Editing a minibinder against the C2 domain of RGS-7

The target is the C2 domain of regulator of G-protein signaling rgs-7 from Caenorhabditis elegans: KHKDIRGIIFLSMSLCGRRLTLNVQNAAYFCSAARPTSVCSYVSAVLCHRPSSQSSSSSRQYRQRPDECYRTRLVTNCNSPSFDESFYFTFSENCVRDLLIVTVYEMDSNNAEKKRILGCMTFPVSRILKKASQVVGDPF

The starting design is a minibinder of 93 residues: MITREEFLASPEFREILRRFDPRTERAIRRRARELIEQGFSKIEIAFELEDSFPDFVIVFSDDNFELKGMLKPPKGPGGELRYIAVFRDDEED

This is the structural model for those sequences.
Amino acid sequence: KHKDIRGIIFLSMSLCGRRLTLNVQNAAYFCSAARPTSVCSYVSAVLCHRPSSQSSSSSRQYRQRPDECYRTRLVTNCNSPSFDESFYFTFSENCVRDLLIVTVYEMDSNNAEKKRILGCMTFPVSRILKKASQVVGDPF
Amino acid sequence: MITREEFLASPEFREILRRFDPRTERAIRRRARELIEQGFSKIEIAFELEDSFPDFVIVFSDDNFELKGMLKPPKGPGGELRYIAVFRDDEED
Repeated sequence: KHKDIRGIIFLSMSLCGRRLTLNVQNAAYFCSAARPTSVCSYVSAVLCHRPSSQSSSSSRQYRQRPDECYRTRLVTNCNSPSFDESFYFTFSENCVRDLLIVTVYEMDSNNAEKKRILGCMTFPVSRILKKASQVVGDPF
Repeated sequence: MITREEFLASPEFREILRRFDPRTERAIRRRARELIEQGFSKIEIAFELEDSFPDFVIVFSDDNFELKGMLKPPKGPGGELRYIAVFRDDEED
């Protein structure tokens, strides 16, 4: 039995040169006794630079430009949302230090100010580049 | 669109199940707890875990770095990488 599986999300990525296209396709959330209601969800995608100085302080804030942060529209009361939204990221020349973070958020139906993470996925840019070179296409 | 029944019967799900190695999962959880106790930020933990466990994509909650899922990307055609990420509820210790 697989009652411990809350849901799934489908993503696709393609790389042309240094431009990554991330498509947030769809998701499916599986109800349980503990979670019997439909989900209101959206997906966030953020390109983050690796902190370069660990000794400087715990206040290290990675820089995010407007073209490095995206979110889908909110899909309300649907356990099988179809987002079909594409996001575009341009990797820097030293992109091996970057991390792409994709987060699925659930909005609380009882408190619109509250949201929680259903899943947070991390994709090192170096792994994206490596996987893309294993598939026919531009190594970069 | 895929139903739960179709997904649970799929070859992709079987491969994901084969990748959920309990020993490795416990090691990832242990390392994340150590980093939290050392005061590492969420982003620093993500980088450390990906460096230590490069064969996995770590899925965790917002407020705790508890492992919520692991995935292996399926091969995609012509330069496209397709990912299926599975979210699990927390496991008891």

At the site, the binder's fourth strand pairs with the target backbone: L81, Y83, A85 and F87 form hydrogen bonds along the stretch from target R6 to M13. Binder F60 pairs with target C120 on another strand. The binder's fourth helix lies against target Y62, L99 and P124 and forms salt bridges with target R50, R60 and R127.

Every structure and binding effect described here is predicted by computation, and none is measured. Each design is made from, and compared with, the best one so far, called the reference. Target residues are always marked as such; all others belong to the binder.

What does L8V+F13Y+R88L do to affinity? Predicted affinity increases, and this design becomes the reference. On the fourth strand, R88 forms a salt bridge with target D4, whereas L88 packs against target K3 and I5. In the first two helices, V8 grazes target I5, and both Y13 and the unedited F7 rest on it. A nonpolar cluster around that isoleucine may explain the gain, though no single edit can take the credit.

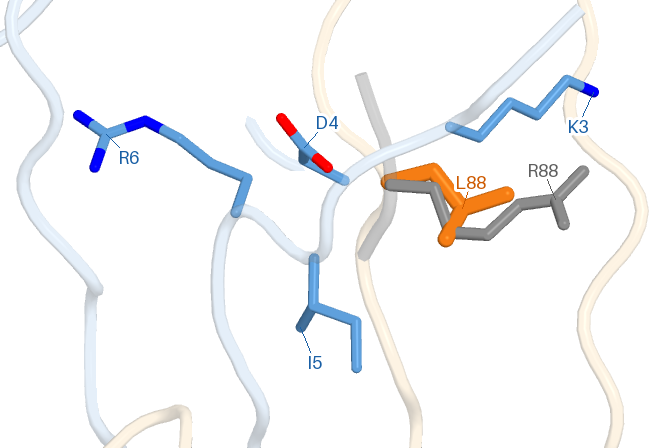
R88L beside target K3, D4, I5 and R6, with the old side chain gray, the new one orange and target residues blue. Dashes in these pictures mark polar contacts in a single prediction; only those that persist from model to model count as bonds in the text.

Does I2V+R19F+F87Y make the association less stable? Yes, the modelled association is far less stable. Y87 keeps its backbone hydrogen bonds but loses packing with target I9, V104 and M121. Near the N terminus, V2 settles against target I8 and R4 loses hydrogen bonds to the backbone of target F30 and C31, while position 19 in the second helix leaves target F140. A hydroxyl may suit the nonpolar patch around position 87 poorly, but the other edits could share the blame.

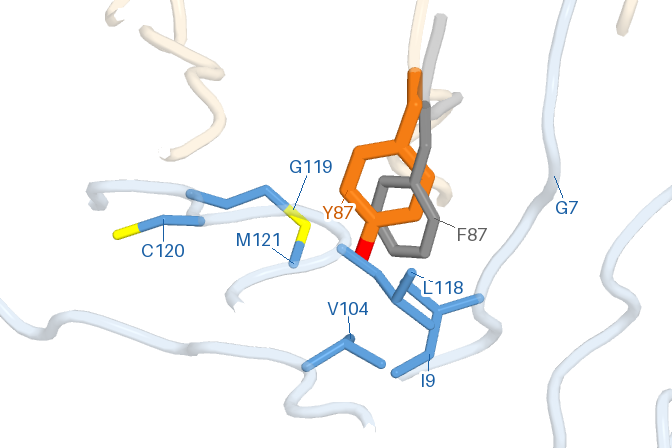
F87Y among target G7, I9, V104, L118 and M121.

Is K72V+F87Q+D90E a good idea or a bad one for binding? A bad one; predicted binding drops. Q87 stays paired and hydrogen-bonds to the backbone of target L118, but gives up the ring's nonpolar packing. E90 in the tail lacks the salt bridge of D90 to target R35, and V72 in the third strand loses a faint contact. R4 again releases target F30 and C31. Polarity at position 87 is one plausible cause.

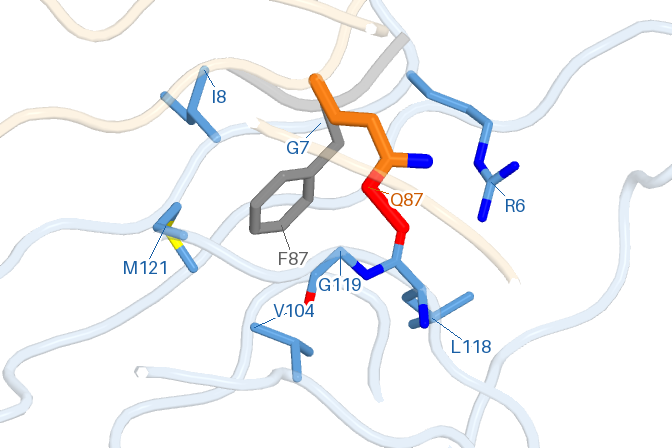
F87Q with target R6, G7, V104, L118 and M121.

Should Y13L+V57Y+E92D go into affinity maturation? No; it is predicted to undermine binding. The loop residue Y57 gains packing against target F123, but L13 only brushes target I5, and position 92 has no lasting contact either way. R4 loses its hydrogen bonds to the backbone of target I5, F30 and C31. Loosening around target I5 may outweigh the new aromatic contact.

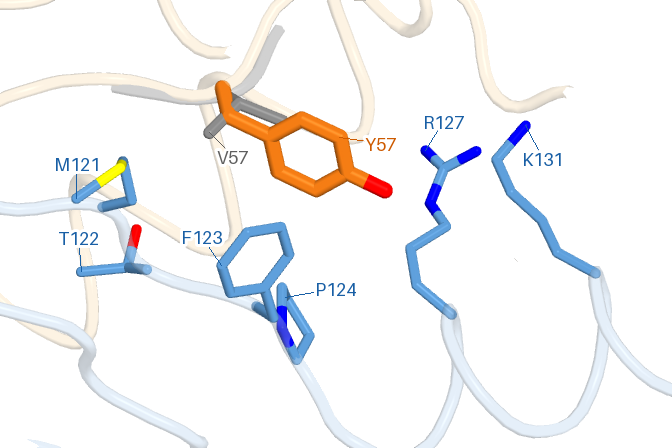
V57Y near target M121, T122, F123 and R127.

How would you describe the impact of K72F on binding? Negligible, by the prediction. Lysine only skims target P139 and F140, and phenylalanine only skims target P139. This third-strand position seems too peripheral for a ring to add much, and K72 stays.

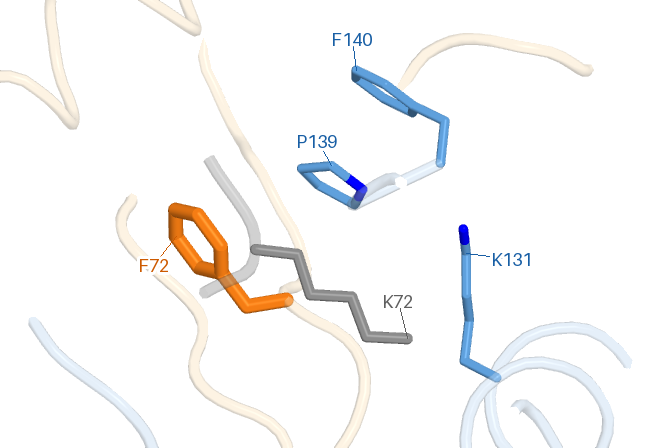
K72F with target K131, P139 and F140.

Does the P54H design show enhanced affinity over the reference? No, its computed affinity is comparable. This loop position trades a backbone hydrogen bond to target R127 for a glancing contact. Elsewhere, packing appears at target R60 and I101 while other contacts lapse, so the changes may cancel. The edit is not kept.

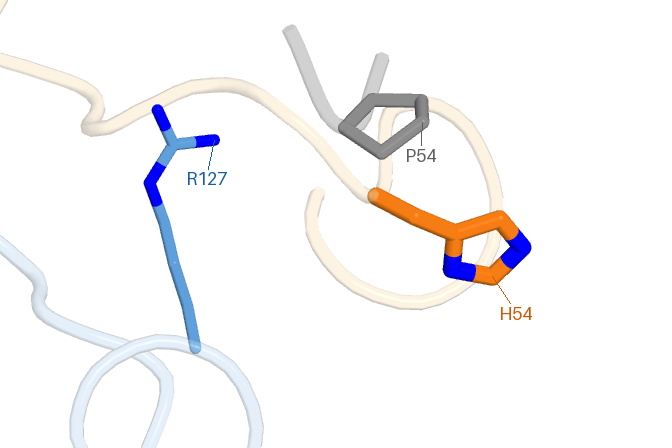
P54H beside target R127.

What is the effect of I2A on affinity? Predicted affinity decreases. In the N-terminal loop, isoleucine lightly touches target I8, A28 and F30, while alanine reaches only the last of these. M1 also comes away from target S80, although F7 gains target F30. The larger side chain may help seat this end of the binder, but such faint contacts explain the loss only in part.

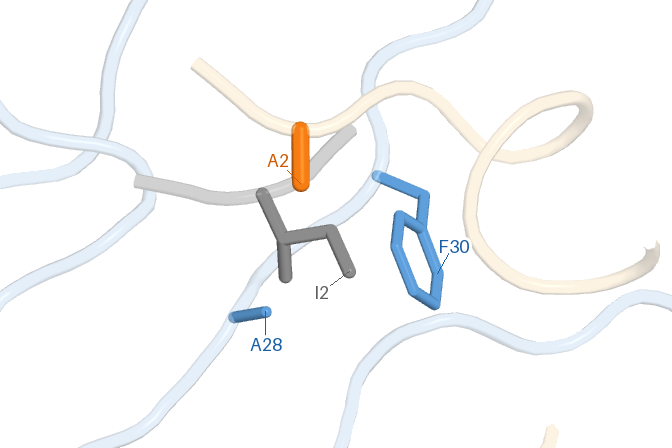
I2A near target A28 and F30, with the old binder laid onto the new pose.

Does F87L make the association less stable? No, modelled stability is about the same, and the reference stands. Leucine preserves the backbone hydrogen bonds to target R6 and G7, yet packs only against target G7. Lost ring contacts alone are therefore unlikely to explain the designs containing Y87 or Q87. Their polar groups, or the accompanying edits, are better suspects.

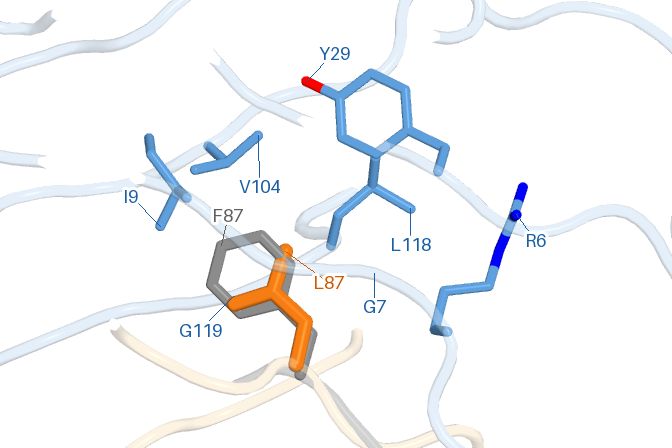
F87L among target R6, G7, I9, V104 and L118.

Is Y83H a good or a bad idea for binding? A bad idea; binding is expected to drop. Histidine keeps both the strand pairing with target L11 and the packing against target M13 and F123, so the immediate partners do not explain the result. A smaller, more polar ring may suit that nonpolar surface less well. Farther away, R4 loses its hydrogen bonds to target F30 and C31, and D89 its salt bridge to target R35.

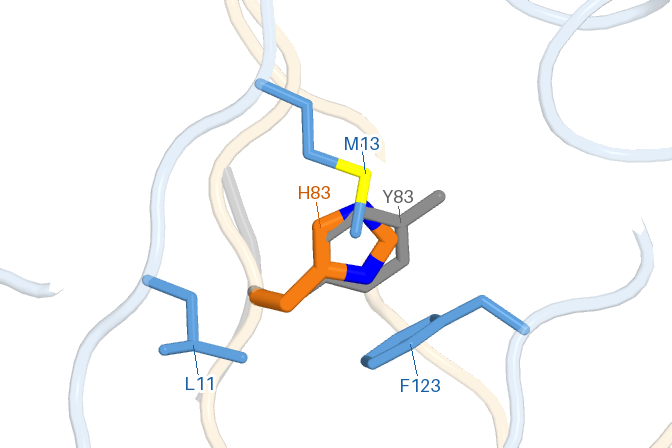
Y83H against target L11, M13 and F123.

Should E91D go into affinity maturation? It is optional; predicted binding seems unaffected. The shorter acid no longer reaches target K3, and no other contact changes, which suggests that this tail contact contributes little. The reference keeps E91.

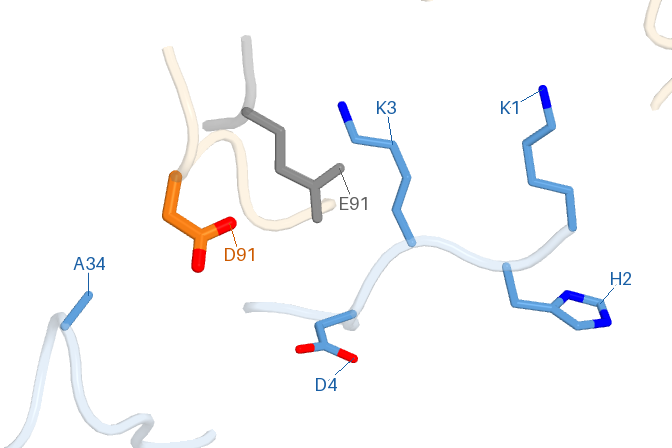
E91D with target H2, K3, D4 and A34.

What impact does M1G have on binding? Most likely a negligible one, according to the prediction. Methionine lies against target A28 and S80, whereas glycine just grazes the latter. Packing by the very first residue appears dispensable, but removing it brings no advantage, and M1 stays.

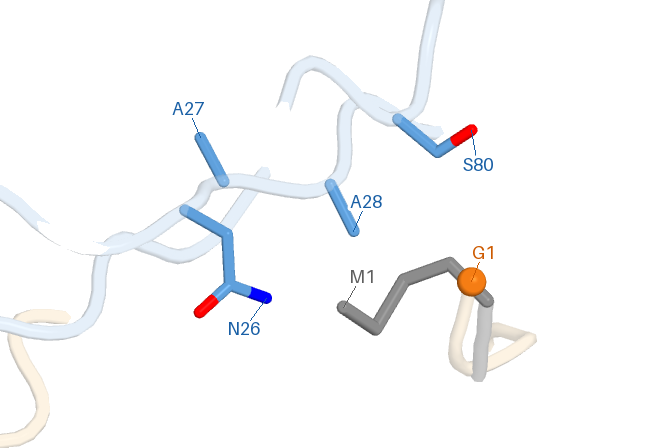
M1G near target N26, A27, A28 and S80.

Does P54A+F87R+L88A enhance affinity over the reference? No, predicted affinity is greatly diminished. The binder cannot be placed reliably on the target, so its new contacts are unknown. In the reference, P54 hydrogen-bonds through its backbone to target R127, F87 covers a nonpolar patch, and L88 rests on target K3 and I5. Putting a charge on that patch while trimming the neighboring leucine could disrupt the strand, though the effects cannot be separated.

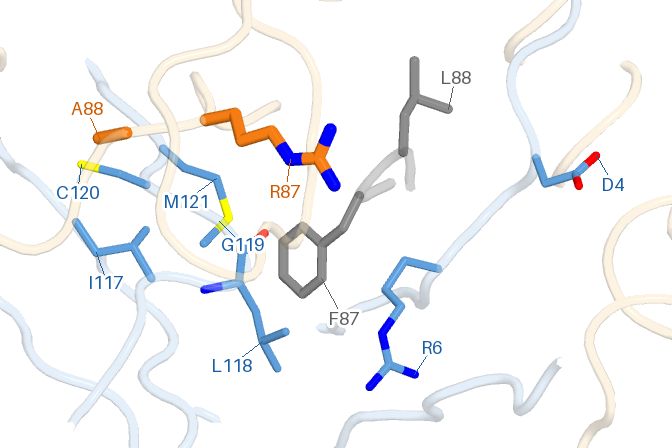
F87R+L88A laid onto the earlier design's pose, near target D4, R6, L118 and M121.

How does E44M affect affinity? Computed affinity falls sharply, and again no dependable binding arrangement emerges. In the reference, E44 on the fourth helix makes only slight contact with target Y62, which does not explain so large an effect. It does form a salt bridge with target R60 in the starting design, so its charge may matter.

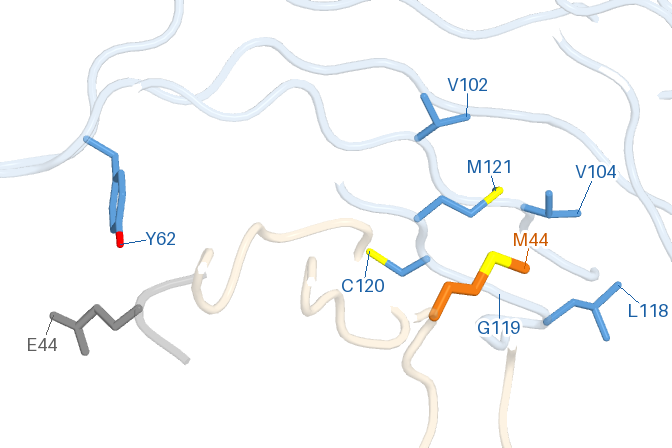
E44M laid onto the earlier design's pose, with target Y62, V102, V104 and C120.

Does A85V make the association less stable? No, predicted stability is about the same. Valine keeps the strand pairing with target I9 and the contact with target M121, and adds packing against target I9. Meanwhile D89 and D90 lose their salt bridges to target R35. There seems to be room for a slightly larger nonpolar group, with no net reward, and A85 stays.

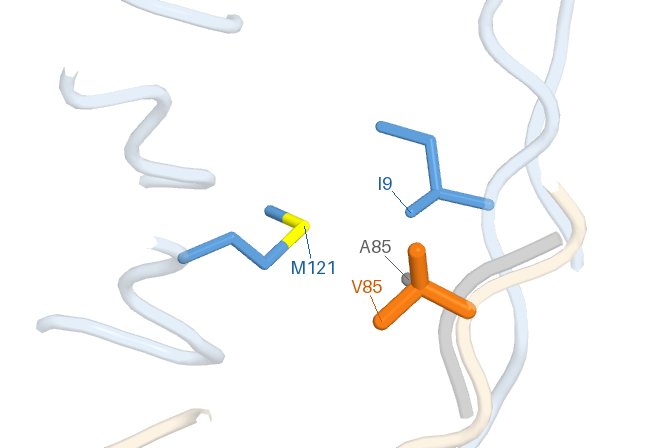
A85V beside target I9 and M121.

Is K75A a good idea or a bad one? Neither, really; modelled binding holds steady. Neither lysine nor alanine makes a lasting target contact from this loop position, which fits the lack of effect. The reference is unchanged.

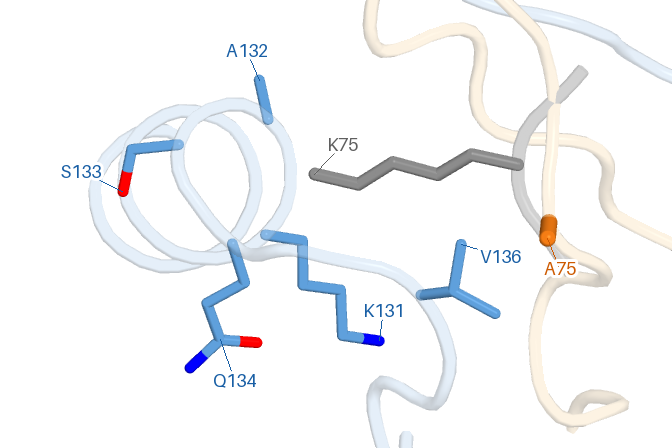
K75A with target K131, A132, Q134 and V136.

Should F60M+L88F+E91R go into affinity maturation? It is optional; binding is predicted to be about the same, and the edits are not carried forward. On the first strand, M60 still pairs with and packs against target C120. F88 keeps the leucine's partners, target K3 and I5, while position 91 moves from target K3 to a light touch on target A34. Both nonpolar replacements appear able to do their predecessors' jobs.

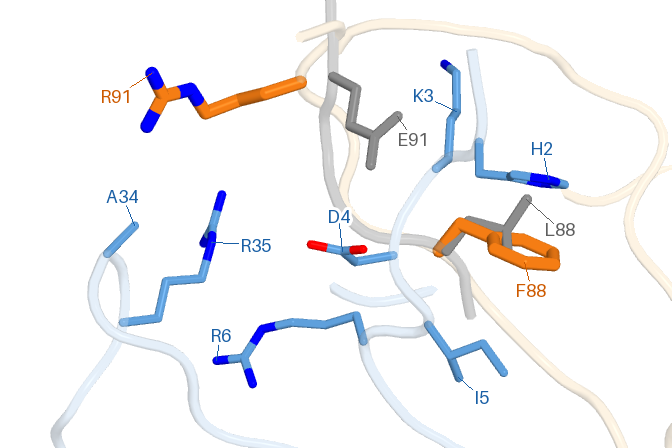
L88F+E91R near target K3, I5, A34 and R35.

How would you describe the impact of E50H on binding? Positive, the prediction says, and this design becomes the reference. On the fourth helix, glutamate packs against target L99 and P124, hydrogen-bonds to target T122 and forms a salt bridge with target R127. Histidine gives up the salt bridge, keeps the rest, and adds both packing against target T122 and a hydrogen bond to its backbone. A ring that can pack and hydrogen-bond seems to suit this partly nonpolar spot better than a charge does.

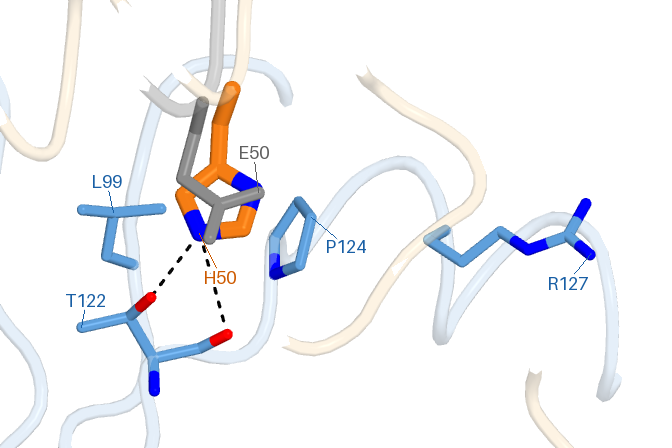
E50H among target L99, T122, P124 and R127.

Does the D62G design show enhanced affinity over the reference? Yes, predicted affinity is enhanced, and it becomes the reference in turn. The loop aspartate only brushes target I117, and glycine has no stable contact, so the benefit is probably indirect. Nearby N64 now packs against target K3, and R29 no longer sits close to that like charge. F40 and F47 gain target R60 and Y62, respectively. Glycine's backbone freedom, or the removal of a charge, may let the binder settle better.

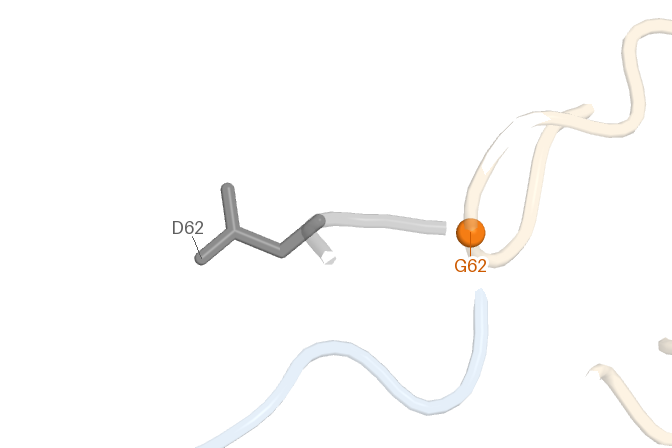
D62G, with the old binder laid onto the new pose and no target residue close enough to draw.

What does F60W do to affinity? Predicted affinity decreases, so F60 stays. Tryptophan retains the pairing and packing with target C120 but loses contact with target T122, as does A46. The recently gained packing of F40 and N64 also disappears. Since methionine is tolerated here in an earlier combination, the bulk of tryptophan is a plausible cause.

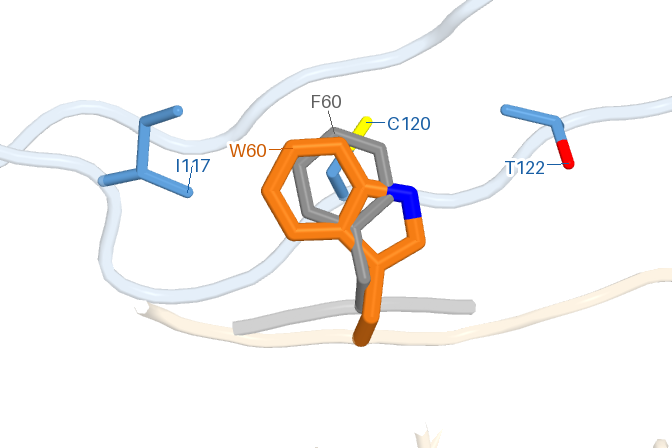
F60W beside target I117, C120 and T122.

The best design overall carries L8V+F13Y+E50H+D62G+R88L. Its interface is modelled with confidence, and it is predicted to bind far better than the starting design.

Its sequence is: MITREEFVASPEYREILRRFDPRTERAIRRRARELIEQGFSKIEIAFELHDSFPDFVIVFSGDNFELKGMLKPPKGPGGELRYIAVFLDDEED

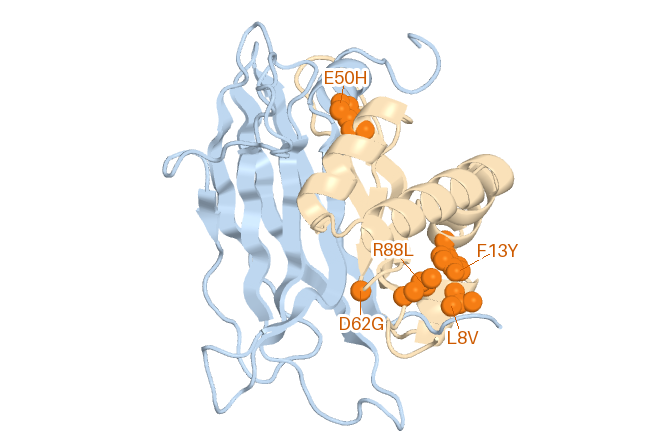
The whole final complex, with the target pale blue, the binder pale orange and the side chains that differ from the start as orange spheres.

The predictions favor a binder that pairs backbone to backbone with two stretches of this target: L81, Y83, A85 and F87 along target R6 to M13, and I58 and F60 with target T122 and C120. The side chains along these strands should be largely nonpolar. Position 83 favors tyrosine over histidine, 85 accepts alanine or valine, and 87 accepts phenylalanine or leucine. Position 60 suits phenylalanine and probably methionine. Around target I5, the favored designs have tyrosine at 13 and leucine or phenylalanine at 88, though that evidence comes from combined edits.

On the fourth helix, the predictions favor histidine at 50, against target L99 and P124, and glutamate at 44, which forms a salt bridge with target R60 in the final design. They also favor glycine at 62 and isoleucine over alanine at 2. The hydrogen bonds from R4 to target F30 and C31 look worth preserving, since several weaker designs lose both. Positions 1, 54, 72, 75 and 91 tolerate the single edits tried. The changes to avoid are methionine at 44, tryptophan at 60, histidine at 83, alanine at 2 and, less certainly, a polar or charged group at 87.